Side-chain changes in a nanobody against C-terminal processing peptidase-3

The surface this nanobody covers is made of helices, a stretch of strand and neighbouring loops on C-terminal processing peptidase-3 from Asticcacaulis. All structures and binding outcomes here are computed predictions, not measurements.

Target sequence: MMKSVYGAAAAAAFLTLAVPAFAECDAQQERMVGKAIADSVKADAESVSGPVRKAVVDLDRCEGGSSHFDTQFKVKAALANGKVVWVEGHARGVDDQIDSIQYRQASPELVALVRGTALASR

Starting nanobody: EVQLLESGGGEVQPGGSLRLSCAASGFTFSDYYMSWYRQAPGKQREWVSTILPSGSTNYAESVKGRFTISRDNAKNTLYLQMSSLRAEDTAVYYCATFRLNVRGLSITLDRYWGQGTLVTVKP

A model of the two together, with the target as the first chain:
């Protein structure tokens, strides 16, 4: 579990770490979270490539609990020029709000676009 | 440390205009592309526009022809001139930039956001 959300008080000598109960995302949560992640990744792809025609998401190991989610993902997106790019990563959040998103791997075309837009001008 | 501070939001009638500003510090502003995003109530943030260090611009289809992104590198300031505003433009607007760590095909992306500035287009 972990480490950032605990209301544990330092004064409680016998307090065990409270690990939140986690369940797999149900179908409704997967759709809601998947849409949120797809929209966020689409926005990021658009920021480097211009308008994106569509984005499709696949979730892996989606963990939910109450309204929290923690999931791996892969998003495929079609660029305006017809090329398909993809991003793999990890996202966490609450309901349909993403609190953190990290991209771990991307298709070579997208990496090249990101590198081109990050280069310093002179 | 990177800081991005948006301003210029407010209430406006349909068809009206606003100019948003974003003051940037903590990095070499002229070397990086800058973007505007927006987040309407109940939705995820969406991309609006990007300007590259070269001055090249790109826009989301929903704002093309109505919004103009620009930058002043001497003042470390990003702008968004919005005109012909519509109700669907109501959102919190954020300026953003990225720091990118690339290792082979692996990307770690640090996004920096401002606090946002609210634009409300009243009916």
């Amino acid at each position: 579990m972990m480490k950032s959300v605990y209301g544990a008080a330092a004064a409680a000598a016998f307090l065990t770490l409270a690990v939140p109960a986690f369940a797999e995302c149900d179908a409704q949560q997967e759709r809601m979270v998947g849409k949120a992640i797809a929209d966020s990744v689409k926005a990021d792809a658009e920021s480097v490539s211009g308008p994106v025609r569509k984005a499709v998401v696949d979730l892996d190991r989606c963990e939910g609990g109450s309204s929290h989610f923690d999931t791996q993902f892969k998003v495929k997106a079609a660029l305006a020029n017809g090329k398909v790019v993809w991003v793999e990563g990890h996202a966490r959040g609450v309901d349909d709000q993403i609190d953190s998103i990290q991209y771990r791997q991307a298709s070579p075309e997208l990496v090249a676009l990101v590198r081109g837009t990050a280069l310093a001008s002179r | 440390e990177v800081q991005l501070l948006e301003s210029g939001g407010g209430e406006v009638q349909p068809g009206g205009s606003l100019r948003l500003s974003c003051a940037a510090s903590g990095f070499t502003f002229s070397d990086y592309y800058m973007s505007w995003y927006r987040q309407a109530p109940g939705k995820q943030r969406e991309w609006v526009s990007t300007i590259l260090p070269s001055g090249s611009t790109n826009y989301a289809e929903s704002v093309k022809g109505r919004f103009t992104i620009s930058r002043d590198n001497a003042k470390n300031t990003l702008y968004l001139q919005m005109s012909s505003l519509r109700a669907e433009d109501t959102a919190v607007y954020y300026c953003a930039t990225f720091r990118l760590n690339v290792r082979g095909l692996s990307i770690t992306l640090d996004r920096y956001w401002g606090q946002g500035t609210l634009v409300t287009v009243k009916p």

Numbering runs sequentially along each chain, not by an antibody scheme. Target residues are always marked as such, and all others belong to the binder. Each variant is made from the running best, initially the starting nanobody.

1. Y33 in CDR1 rests against target V48 and T117, T50 in CDR2 hydrogen-bonds to the backbone of target S47, and L105 in CDR3 grazes target R104 and Q105. Does Y33F/T50V/L105T help, hurt or make no difference? Prediction: It hurts badly. No reliable bound arrangement emerges. Valine lacks the hydroxyl of T50, which may matter, but the changes cannot be judged separately.

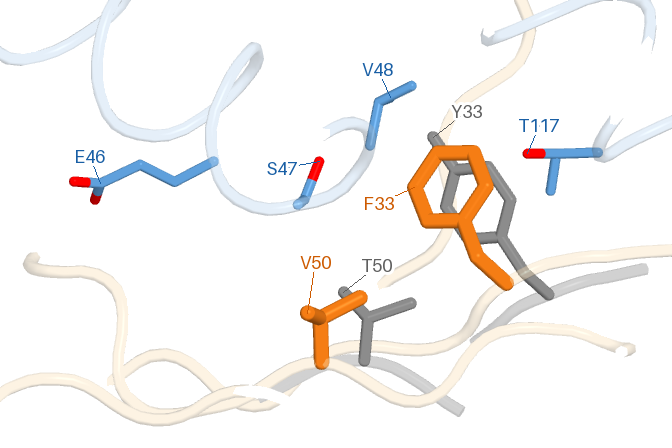
Y33F and T50V with target E46, S47, V48 and T117, showing old side chains in gray, new ones in orange and target residues in blue. Throughout, dashed lines are the polar contacts of just the one model drawn; a bond that most other predictions lack is treated as absent in the text.

2. I107 in CDR3 shares a backbone hydrogen bond with target R104. Is it true that I107E would impair recognition? Prediction: No, recognition stays about level, and the running best is unchanged. E107 forms a salt bridge with target R115, which may offset the loss of the backbone bond.

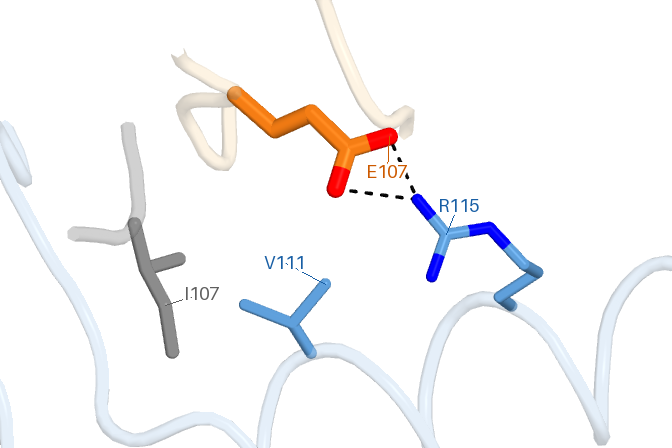
I107E with target V111 and R115, the old binder laid onto the new pose.

3. S106 in CDR3 only brushes target R104. Does S106G affect binding? Prediction: It seems to, as modelled binding weakens sharply. The binder finds no dependable placement. So slight a contact explains little, though glycine may make the loop too flexible.

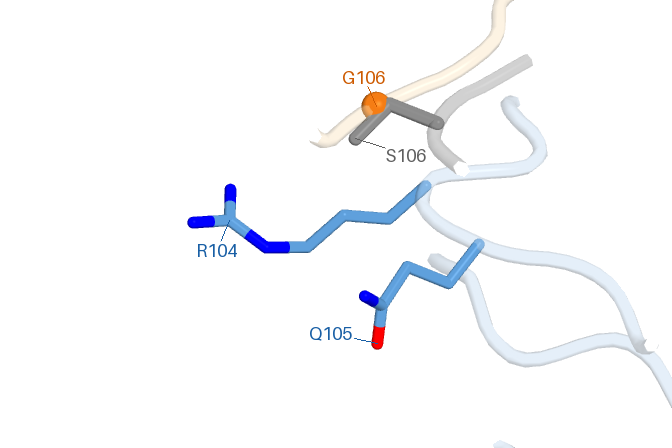
S106G with target R104 and Q105.

4. N58 in CDR2 lightly touches target S49, G50 and P51. Would N58Y bind any differently from the running best? Prediction: Yes, far more weakly. The complex becomes uncertain, perhaps because an aromatic ring is too bulky beside this target loop.

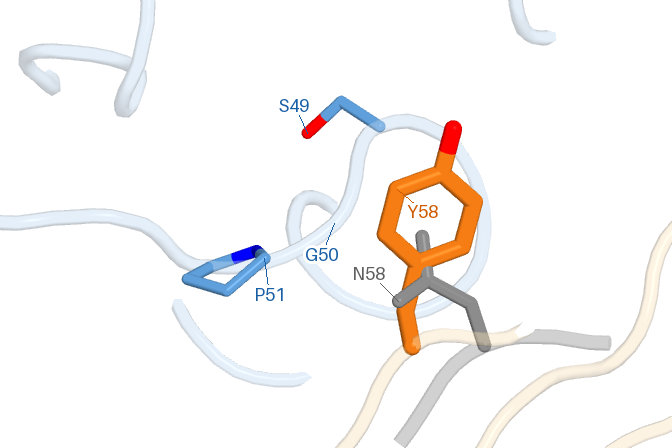
N58Y with target S49, G50 and P51.

5. Y59 in CDR2 makes only glancing contact with target P51. Is Y59I a stronger binder than the running best, or a weaker one? Prediction: A much weaker one. No convincing complex forms, a result the contacts do not explain.

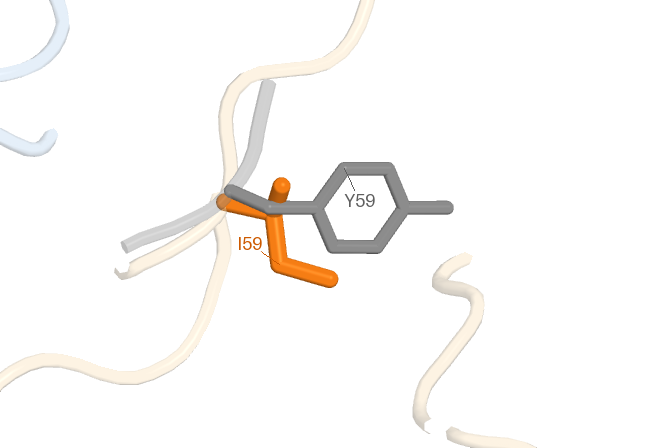
Y59I, with no target residue near enough to be drawn.

6. L109 in CDR3 lies against target Y103. Is L109W helpful, harmful or neutral? Prediction: Very helpful, and this variant becomes the running best. W109 keeps target Y103 and also reaches target D44, V48 and V114. The broad indole ring probably fills space between the helices and the strand that leucine leaves open. Elsewhere, Y37 gains a hydrogen bond to the backbone of target A43. R111 gains one to target Y103 and stops packing against target D44, though their salt bridge remains.

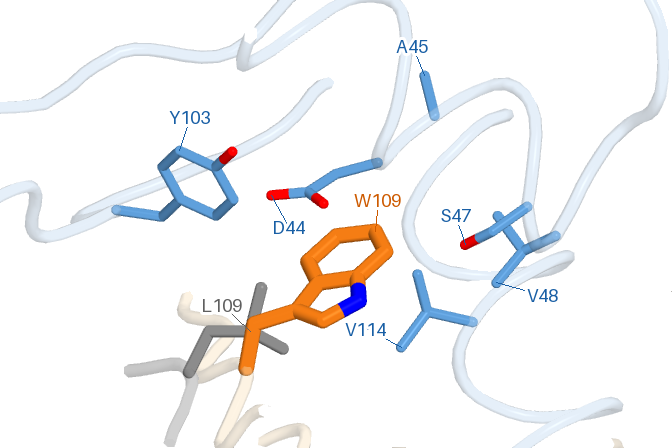
L109W with target D44, V48, Y103 and V114.

7. D31 in CDR1 skims target A120. In CDR3, V102 sits against target V114 and R115, while R111 bonds with target D44 and Y103. Would it be true to say that D31M/V102Y/R111K impairs recognition? Prediction: Yes, severely. The binder has no settled position. Tyrosine may crowd the target helix, or lysine may fail to hold both of arginine's partners.

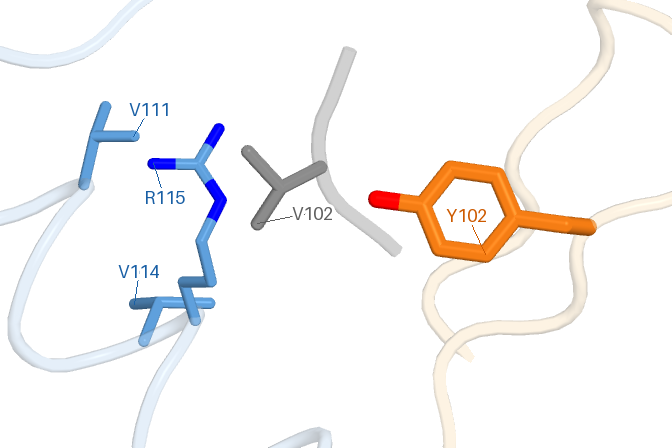
V102Y with target V111, V114 and R115, the variant laid onto the earlier design's pose.

8. Y33 now hydrogen-bonds to target S47 and packs against it and target V48. I107 rests on target A106, and R111 still links target D44 and Y103. Does Y33L/I107R/R111I alter binding? Prediction: Apparently so, with a steep fall in expected binding. No trustworthy arrangement appears. Isoleucine cannot make the salt bridge, and R107 might be repelled by target R115, but neither effect is isolated.

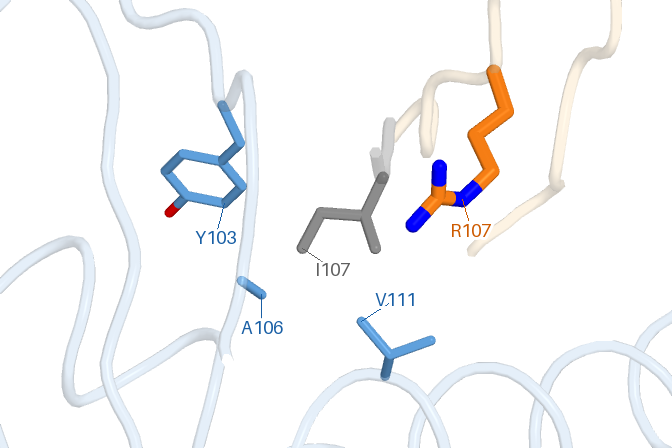
I107R with target Y103, A106 and V111, the variant laid onto the earlier design's pose.

9. Y32 in CDR1 leans on target S121 and hydrogen-bonds to its backbone, while Y33 engages target S47 and V48. Would Y32V/Y33F change how tightly the nanobody binds? Prediction: Yes, it binds more strongly, and both changes join W109 in the running best. V32 still touches target S121. F33 gives up the hydrogen bond to target S47, packs against target S47 and T117, and bonds through its backbone to target S121. The ring seems sufficient without its hydroxyl, although either change could supply the gain.

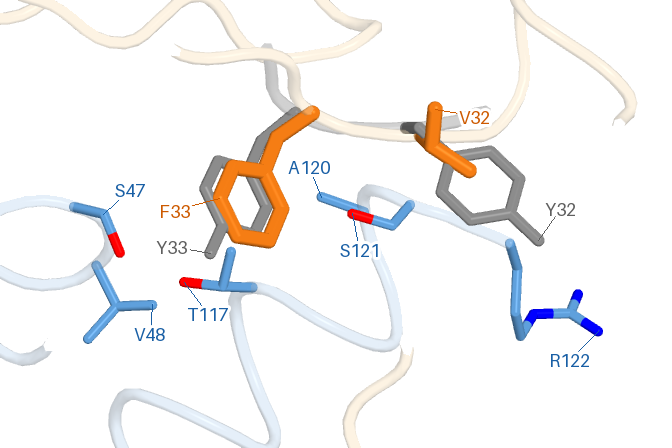
Y32V and Y33F with target S47, V48, T117, A120, S121 and R122.

10. D31 now makes backbone hydrogen bonds with target S121 and R122, F33 contacts target S47, T117 and S121, and T50 bonds to the backbone of target S47. Which describes D31N/F33I/T50Y better, stronger or weaker? Prediction: Far weaker. Its placement on the target is unresolved. Losing the ring at 33 or forcing one in at 50 could be responsible. Variant 1 also replaces T50 and fares poorly, which hints that the threonine matters.

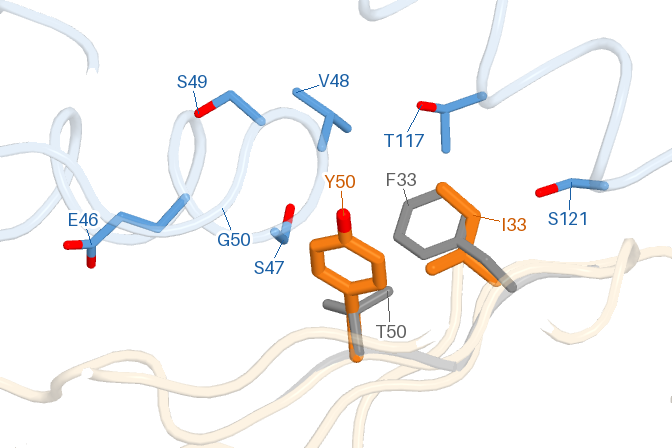
F33I and T50Y with target S47, V48, G50, T117 and S121, the variant laid onto the earlier design's pose.

11. L105 now pairs its backbone with target A106 and rests against target P108. How does L105I rate: help, harm or neither? Prediction: It harms binding, so leucine stays. I105 keeps the backbone bond but packs against target Q105 instead, and I107 loses target V111. Branching closer to the backbone may suit this spot less well, despite new hydrogen bonds from Y37 to target D44 and from R99 to the backbone of target A120.

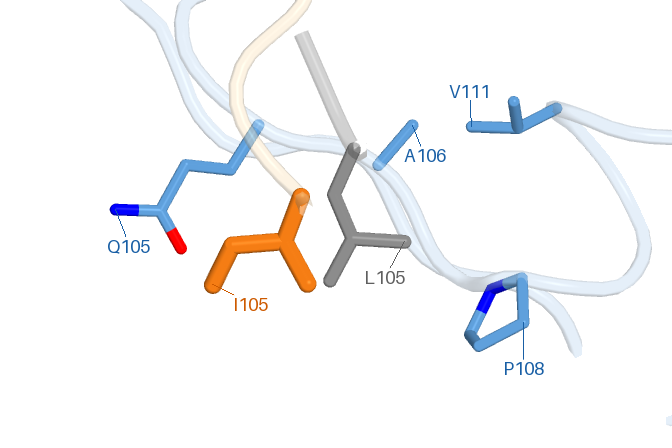
L105I with target Q105, A106, P108 and V111.

12. G104 in CDR3 just reaches target V111 and R115. G104D would impair recognition: true or false? Prediction: True, and by a wide margin. D104 finds no lasting partner, even with target R115 nearby. L105 loses its backbone bond to target A106 and its contact with target P108, and I107 leaves target A106. New contacts from Y37 to target D44 and from L100 to target R115 do not compensate. Glycine probably permits a turn that lays CDR3 along the target strand.

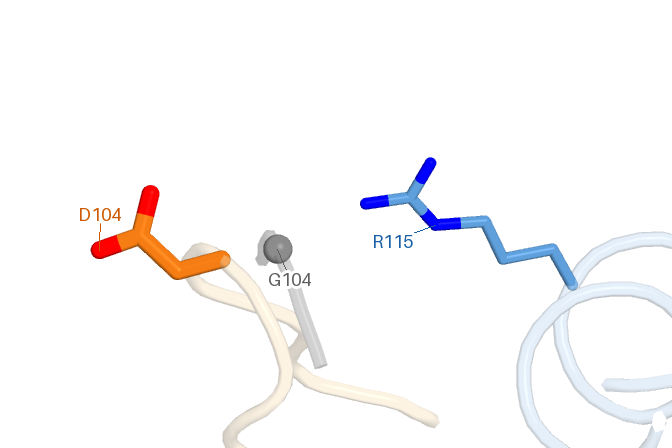
G104D with target R115.

13. N58 now sits against target G50, and W109 spans target D44, V48, Y103 and V114. Does N58R/W109I have an effect on binding? Prediction: It appears to, with computed binding greatly weakened. R58 hydrogen-bonds to the backbone of target V48 and F98 gains contact with that residue, but I109 only grazes target Y103, A106 and V114. Lost tryptophan packing is a likely cause, given variant 6, though arginine may contribute.

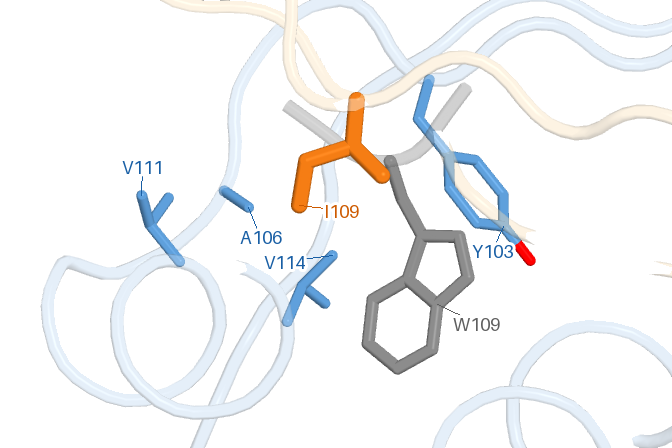
W109I with target Y103, A106, V111 and V114, the old binder laid onto the new pose.

14. D31 pairs with the backbone of target S121 and R122, and the F33 ring lies on target S47 and T117. Would D31W/F33Y bind differently from the running best? Prediction: Yes, much more weakly. No clear binding mode emerges. Earlier designs accommodate tyrosine at 33, so suspicion falls on the bulky tryptophan beside the target's tail, although it is not tested alone.

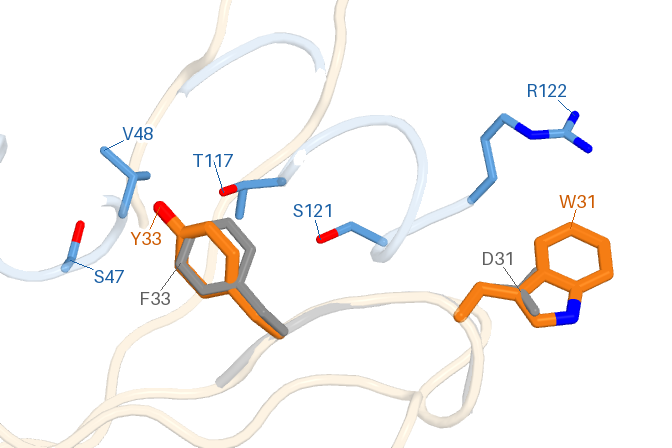
D31W and F33Y with target S47, V48, T117, S121 and R122, the variant laid onto the earlier design's pose.

15. P53 in CDR2 touches target A120, I107 covers target A106, V111 and V114, and W109 bridges the target's helices and strand. Does P53F/I107V/W109V make a stronger or a weaker binder? Prediction: A far weaker one. It cannot be placed with confidence. The smaller valines plausibly leave the hydrophobic patch underfilled, while the role of F53 is unknown.

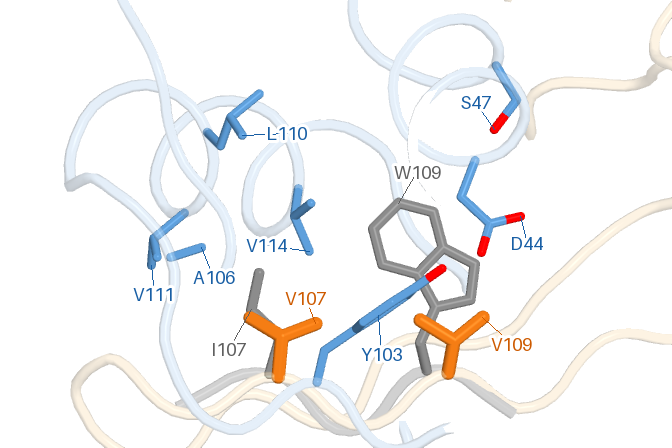
I107V and W109V with target D44, Y103, A106, V111 and V114.

16. P53 rests on target A120, N58 on target G50, and L100 in CDR3 on target V114. Does P53T/N58S/L100I help, hurt or leave binding alone? Prediction: It helps, and all three changes enter the running best. T53 has no persistent target contact, S58 only brushes target G50, and I100 keeps target V114. New packing appears elsewhere: T50 on target S47, L52 on target T117, and I107 on target Q105, though I107 loses target V111. The loops may be settling into a better fit, but no single change can take the credit.

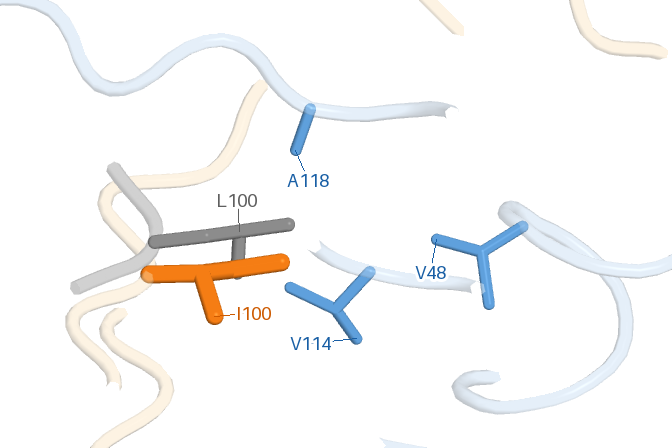
L100I with target V48, V114 and A118.

The best design overall is variant 16, which carries Y32V/Y33F/P53T/N58S/L100I/L109W and is predicted to bind far better than the start.

Its sequence: EVQLLESGGGEVQPGGSLRLSCAASGFTFSDVFMSWYRQAPGKQREWVSTILTSGSTSYAESVKGRFTISRDNAKNTLYLQMSSLRAEDTAVYYCATFRINVRGLSITWDRYWGQGTLVTVKP

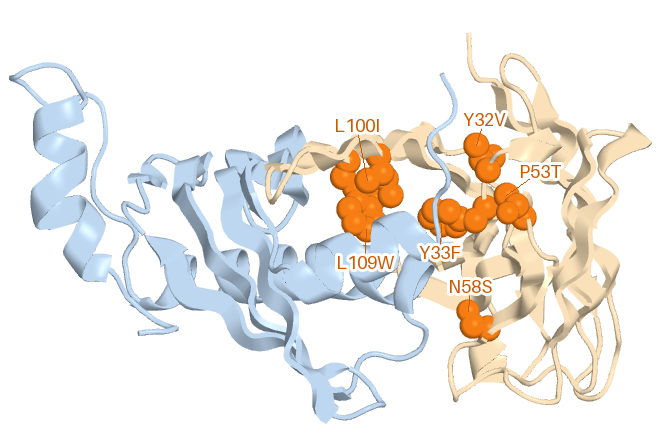
The whole final complex, with the target pale blue, the binder pale orange and side chains that differ from the start as orange spheres.

What does this target want from a binder? The predictions most clearly favor a large aromatic side chain at 109, where tryptophan reaches target D44, V48, Y103 and V114. Around it they favor aliphatic residues: I100 and V102 against the helix bearing target V114, and L105 and I107 with their backbones bonded to the target strand. Glutamate is tolerated at 107 in the starting design. R111 supplies a positive charge for target D44 and hydrogen bonds to target I101 and Y103.

Along the helix bearing target A43 and S47, the favored design places aromatic F33, Y37, W47 and F98 beside the small, hydrogen-bonding T50. Of these, only 33 and 50 are varied, and never alone.

The predictions argue against replacing G104 with aspartate, S106 with glycine, N58 with tyrosine, or Y59 or L105 with isoleucine, so even a lightly touching residue deserves care. Less directly, the combined changes counsel against shrinking W109, adding bulk at 31, or giving up T50 or R111.